# Antibody Fv mutations against a Burkholderia short-chain dehydrogenase

The target is a short-chain dehydrogenase from Burkholderia.

Target sequence: MNDQSPVWFISGASSGLGRALADAVLERGRRAVVTARRPDSLSDLTGRYGERALASPLDVTDPASIASAVEQARSRFGAIDVLVNGAGCGYLAAI

Starting Fv, numbered sequentially along each chain: VH: EVQLLESGGGLVQPGGSLRLSCAASGFTFSDHSMSWVRQAPGKGLELVSDILSKKYFHATYYSDSVKDRFTISRDDSKNTLYLQMNSLRAEDTAVYYCTVDENRELTYWGQGTLVTVSS VL: DIQLTQSPSSLSASVGDRVTITCRASQSVNEYTGNILHWYQQKPGKAPKLLIYRTSNLQSGVPSRFSGSGSGTDFTLTISSLQPEDFATYYCQHMGADDVTFGGGTKVEIK

All structures and binding outcomes are computed predictions, with no experiments behind them.

## Light G96W

With light G96W in place, the binder is predicted to bind far worse than the starting sequence, which remains the working design. Light Gly96, in CDR-L3, only grazes target Arg38, and the tryptophan variant cannot be placed reliably on the target. A bulky ring may not fit here, or the loop may need glycine's backbone freedom.

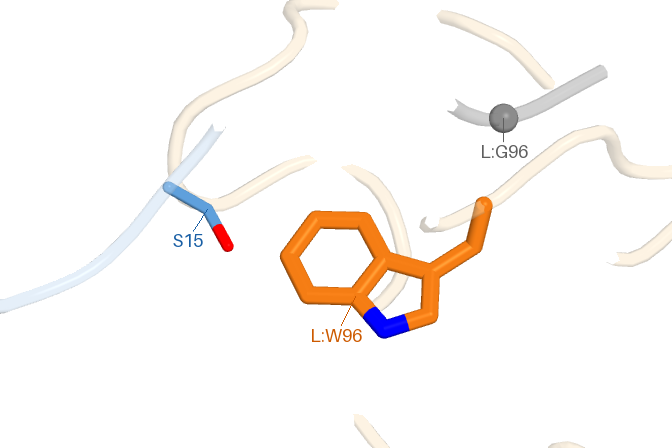
Light G96W overlaid on the earlier pose near target Ser15, with the old side chain gray, the new one orange and the target blue. Each close-up shows one of several predicted models, with close polar atoms joined by dashes; the text counts only contacts that most of the models share.

## Light T33Q, A97L and D98Y

Following light T33Q, A97L and D98Y, predicted binding is reduced, and the mutations are dropped. Light Gln33 adds target Gly16 to the existing Ser15 contact. Light Leu97 moves its backbone hydrogen bond from target Arg38 to Arg37. Light Tyr98 gives up the aspartate's hydrogen bonds to both arginines and reaches target Thr35, Leu58 and Val60. The larger side chains may force the accompanying shift in pose, though none is tested alone.

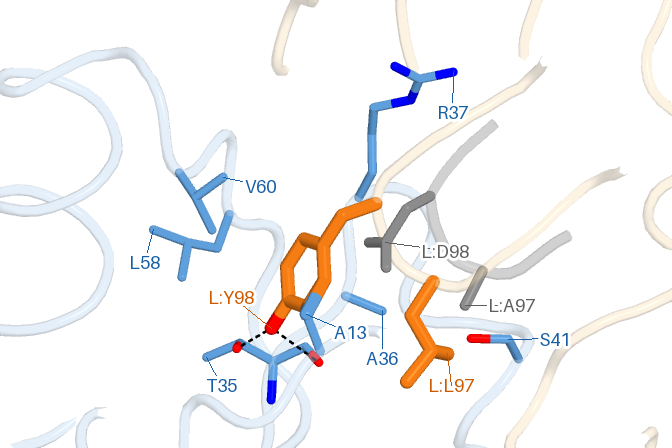
Light D98Y and A97L with target Ala13, Thr35, Ala36, Arg37, Ser41, Leu58 and Val60.

## Heavy D50N

The effect of heavy D50N on predicted target engagement is an improvement, and the variant becomes the working design. In CDR-H2, the salt bridge to target Arg38 becomes a neutral hydrogen bond. Nearby, heavy Leu52 gains contact with target Asp40, heavy Tyr56 with target Ala55, and heavy Phe57 with target Leu54. This repacking may outweigh the losses, which include hydrogen bonds from heavy Tyr56 and light Asp98.

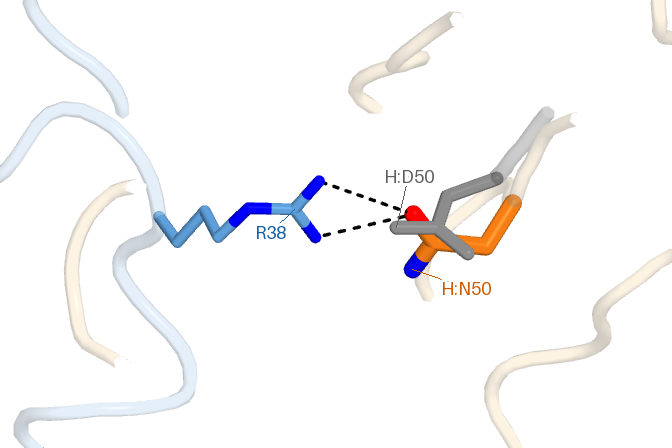
Heavy D50N beside target Arg38, with the old binder overlaid on the new pose.

## Heavy H32Y and N50D, light A97S

Against the working design, heavy H32Y and N50D with light A97S lose on predicted binding and are discarded. Heavy position 32 makes no stable target contact with either side chain. Heavy Asp50 restores the salt bridge to target Arg38, and light Ser97 adds a hydrogen bond to target Ser41. However, the packing gained in the previous trial disappears, which may account for the decline.

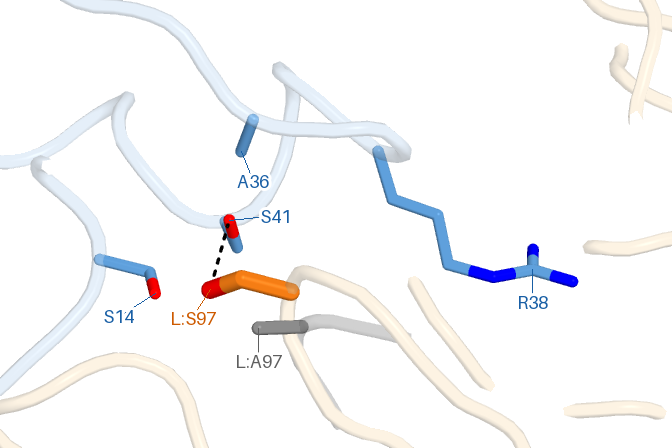
Light A97S with target Ser14, Ala36, Arg38 and Ser41.

## Heavy S33N and N50D, light M95R

With heavy S33N, heavy N50D and light M95R in place, the binder is expected to bind better, and all three are carried forward. Heavy Ser33 in CDR-H1 and light Met95 in CDR-L3 have no lasting target contacts. Their replacements both approach target Asp40: the asparagine forms a hydrogen bond, while the arginine makes only marginal contact. Heavy Asp50 again pairs with target Arg38. Polar partners around Asp40 may help, but this trial cannot apportion the gain.

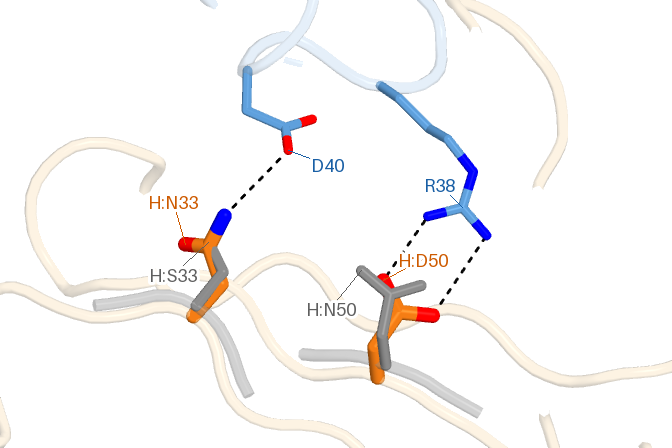
Heavy N50D and S33N with target Arg38 and Asp40.

## Light Y32S

Following light Y32S, predicted binding is essentially unaltered, and the working design keeps tyrosine. In CDR-L1, light Tyr32 brushes target Ser14, Gly16 and Arg19, whereas serine brushes only Arg19. The ring apparently contributes little in this pose.

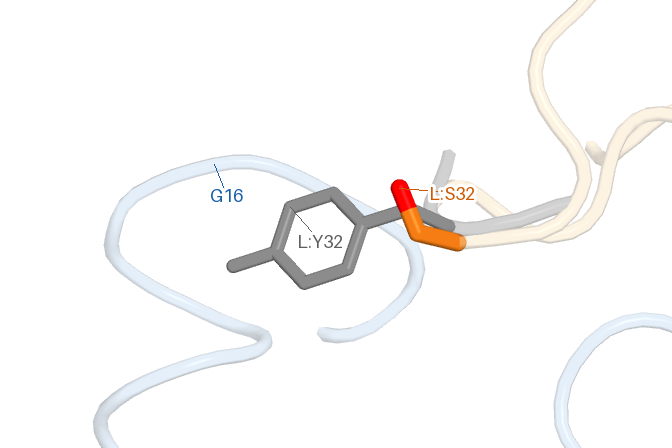
Light Y32S near target Gly16.

## Heavy N33Y, light T33G and A97S

Heavy N33Y with light T33G and A97S lowers predicted target engagement, so the working design stands. Heavy Tyr33 rests against target Arg38 and Asp40 in place of the asparagine's hydrogen bond. Light Gly33 loses the threonine's faint contacts with target Ser14 and Ser15, and light Ser97 again bonds to target Ser41. The pose shifts and heavy Phe57 leaves target Leu54, possibly because the new ring crowds the charged patch.

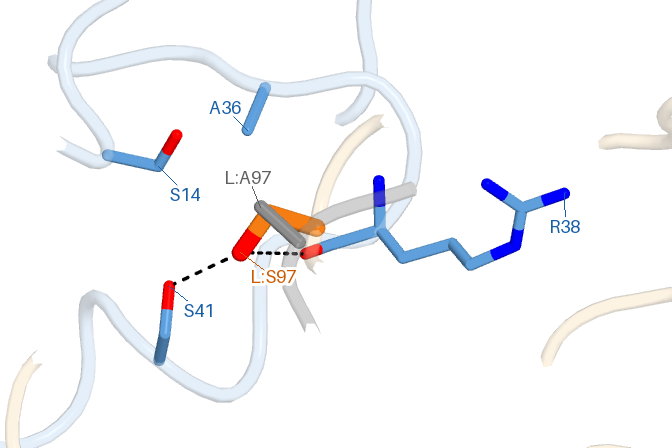
Light A97S alongside target Ser14, Ala36, Arg38 and Ser41.

## Heavy N33R

Against the working design, heavy N33R loses heavily on predicted binding and is not kept. The arginine replaces a hydrogen bond to target Asp40 with a salt bridge and also bonds to target Ser41. It presses against target Arg38, however, and heavy Phe57 loses target Leu54. Bulk and like-charge repulsion at this position probably cost more than the salt bridge returns.

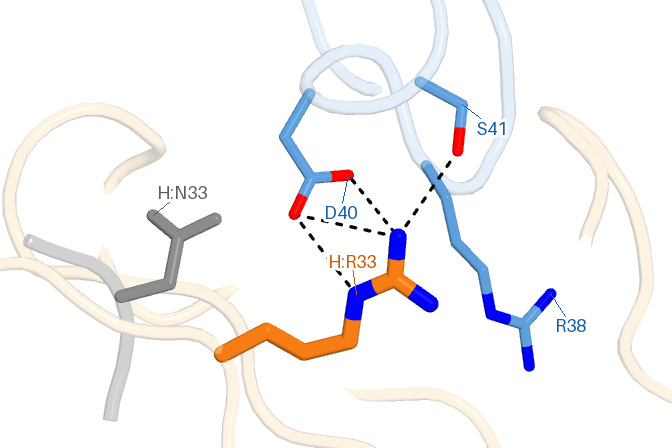
Heavy N33R with target Arg38, Asp40 and Ser41.

## Heavy L106I, light R95L and A97S

With heavy L106I, light R95L and light A97S in place, the binder is predicted to bind worse, and the set is dropped. Heavy position 106 stays off the target. Light Leu95 removes the positive charge near target Asp40 and only skims Arg38, while light Ser97 bonds to target Ser41. The pose moves, taking heavy Phe57 off target Leu54 and Pro57. Either the lost charge or the lost packing could be responsible.

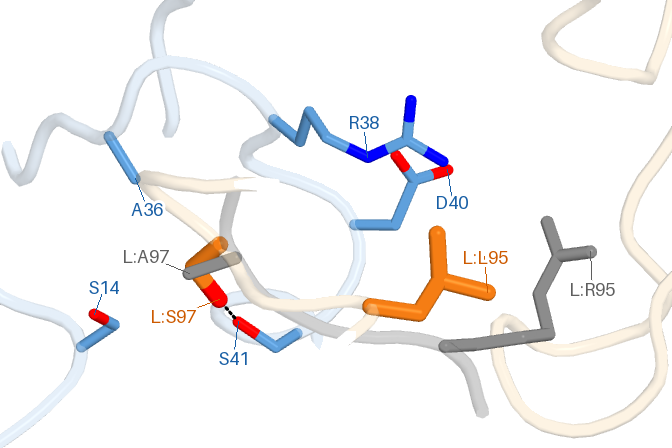
Light A97S and R95L with target Ser14, Ala36, Arg38, Asp40 and Ser41.

## Heavy E105S

Following heavy E105S, predicted binding is enhanced, and the variant becomes the working design. Neither side chain at this CDR-H3 position holds a target contact, so the effect appears indirect. The adjacent heavy Arg104 gains a salt bridge to target Asp40, although heavy Asn33 loses its hydrogen bond there. Light Tyr32 now bonds to target Asp23, and light Thr33 meets target Ser14. Removing the glutamate may free Arg104 or ease repulsion from Asp40.

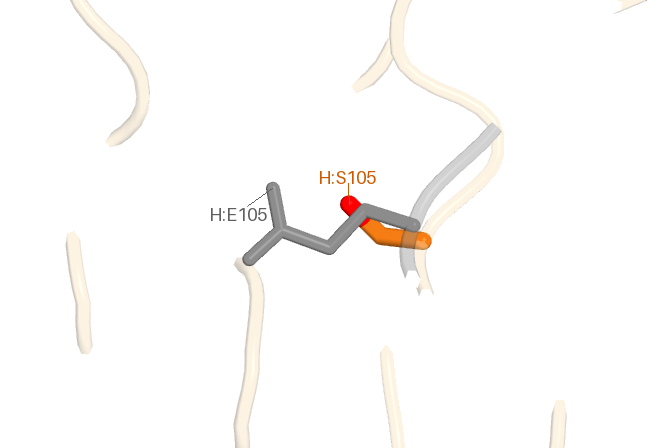
Heavy E105S, with no target residue close enough to be drawn.

## Light V100Q

The effect of light V100Q on predicted target engagement is a reduction, so valine stays. Both side chains lie against target Arg38. With glutamine, heavy Asn33 regains its bond to target Asp40, but the salt bridge that light Arg95 makes to Asp40 in the working design is lost, as are the new CDR-L1 contacts. A compact nonpolar residue may support this arrangement better than a longer polar one.

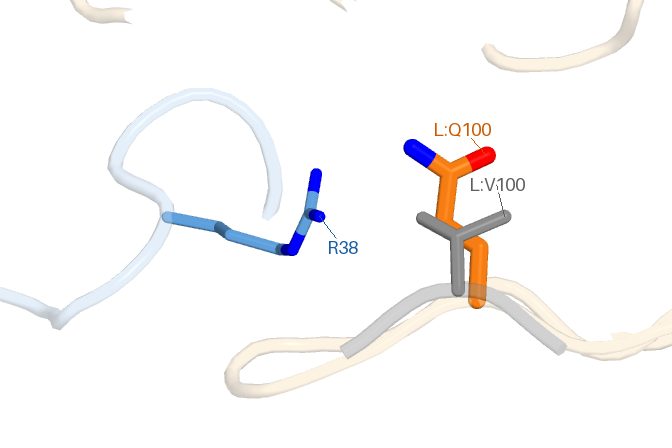
Light V100Q beside target Arg38.

## Light R95L

Against the working design, light R95L loses by a wide margin on predicted binding, and arginine is retained. Light Arg95 forms a salt bridge with target Asp40 despite lying near target Arg38. Leucine cannot make that pair, the pose shifts, and heavy Phe57 leaves target Leu54 and Pro57. New hydrogen bonds to Asp40 from heavy Asn33 and Tyr56 do not compensate. This single mutation suggests that the salt bridge helps anchor the pose.

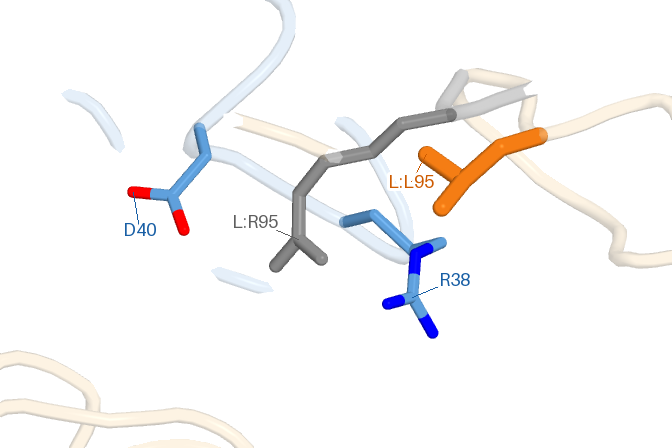
Light R95L with target Arg38 and Asp40.

## Light A97M

With light A97M in place, the binder is expected to bind worse, and alanine stays. Methionine preserves the backbone hydrogen bond to target Arg38 and adds packing against target Ser14. These contacts do not explain the decline, although a long side chain may be hard to accommodate where the two backbones meet.

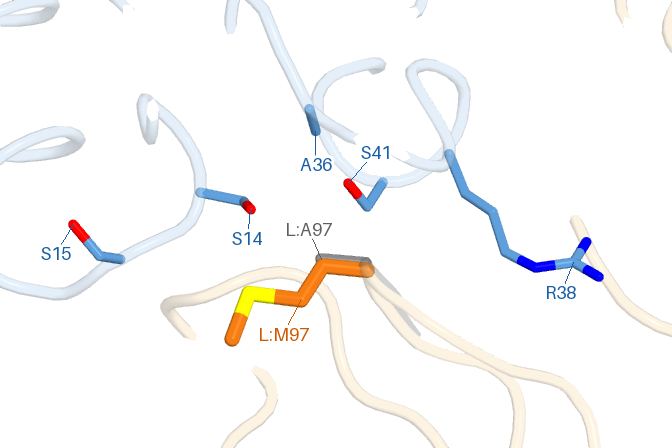
Light A97M with target Ser14, Ser15, Ala36, Arg38 and Ser41.

## Heavy N33S, light N35D and R95M

Following heavy N33S with light N35D and R95M, predicted binding is sharply reduced, and none is carried forward. Heavy position 33 exchanges a marginal contact with target Asp40 for one with Arg38, and light position 35 remains clear of the target. Light Met95 lies against target Arg38 without the salt bridge to Asp40. The shifted pose and lost heavy Phe57 packing resemble light R95L, pointing to the missing arginine as a likely cause.

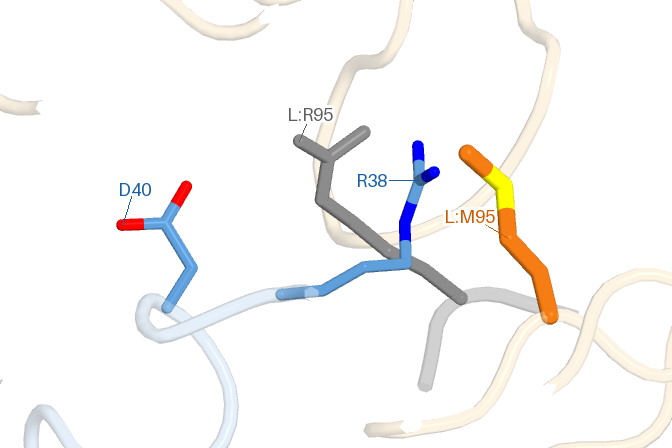
Light R95M with target Arg38 and Asp40.

## Heavy F57T, light R54Y and D99N

Heavy F57T with light R54Y and D99N greatly lowers predicted target engagement, leaving the working design unchanged. Heavy Phe57 covers target Leu54, Pro57 and Gln72, whereas threonine scarcely reaches the latter two. In CDR-L2, light Tyr54 forfeits the arginine's salt bridge to target Asp44. Light position 99 stays at the fringe of target Arg38. The lost packing and lost charge pair are both plausible causes, but are not separated here.

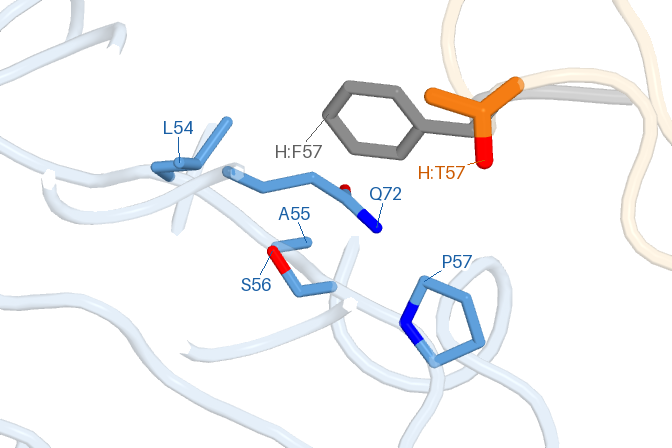
Heavy F57T with target Leu54, Ala55, Ser56, Pro57 and Gln72.

## The final design and what the predictions favor

The best design is the one obtained with heavy E105S, which also carries heavy S33N and light M95R. Its modelled interface is confident, and it is predicted to bind far better than the starting Fv.

Final sequence: VH: EVQLLESGGGLVQPGGSLRLSCAASGFTFSDHNMSWVRQAPGKGLELVSDILSKKYFHATYYSDSVKDRFTISRDDSKNTLYLQMNSLRAEDTAVYYCTVDENRSLTYWGQGTLVTVSS VL: DIQLTQSPSSLSASVGDRVTITCRASQSVNEYTGNILHWYQQKPGKAPKLLIYRTSNLQSGVPSRFSGSGSGTDFTLTISSLQPEDFATYYCQHRGADDVTFGGGTKVEIK

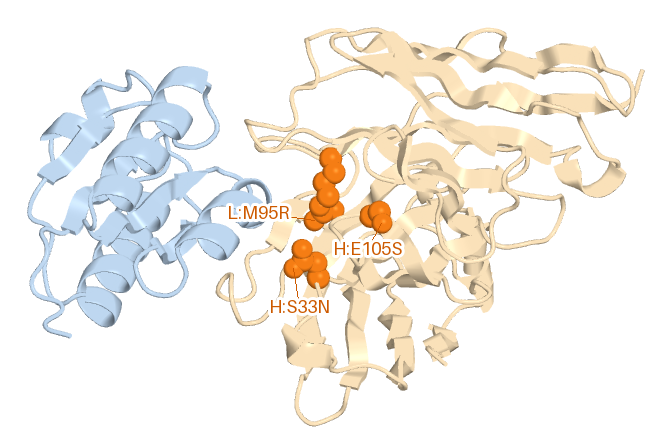
The final complex, with the target pale blue, the binder pale orange and side chains that differ from the start as orange spheres.

The predictions favor a binder centered on target Arg37 to Asp40. Target Asp40 takes positive partners at light Arg95 and heavy Arg104, with the clearest support for Arg95. A neutral serine at heavy 105 does better than glutamate. Target Arg38 pairs with heavy Asp50, although asparagine does better there in the starting background, so that salt bridge appears optional. Light Ala97 and Asp98 make backbone hydrogen bonds to target Arg38 and Arg37, and compact light Val100 lies against Arg38.

Around this center, the favored designs keep nonpolar and aromatic side chains at heavy Leu52, Tyr56 and Phe57, covering target Pro39, Leu54, Ala55 and Pro57. Light Arg54 pairs with target Asp44, though its contribution is not isolated.

The predictions disfavor bulk at light 96 and 97, glutamine at light 100, arginine at heavy 33 beside target Arg38, and loss of the positive charge at light 95. Added contacts generally fail to help when they come with a shifted pose or displaced CDR-H2 packing.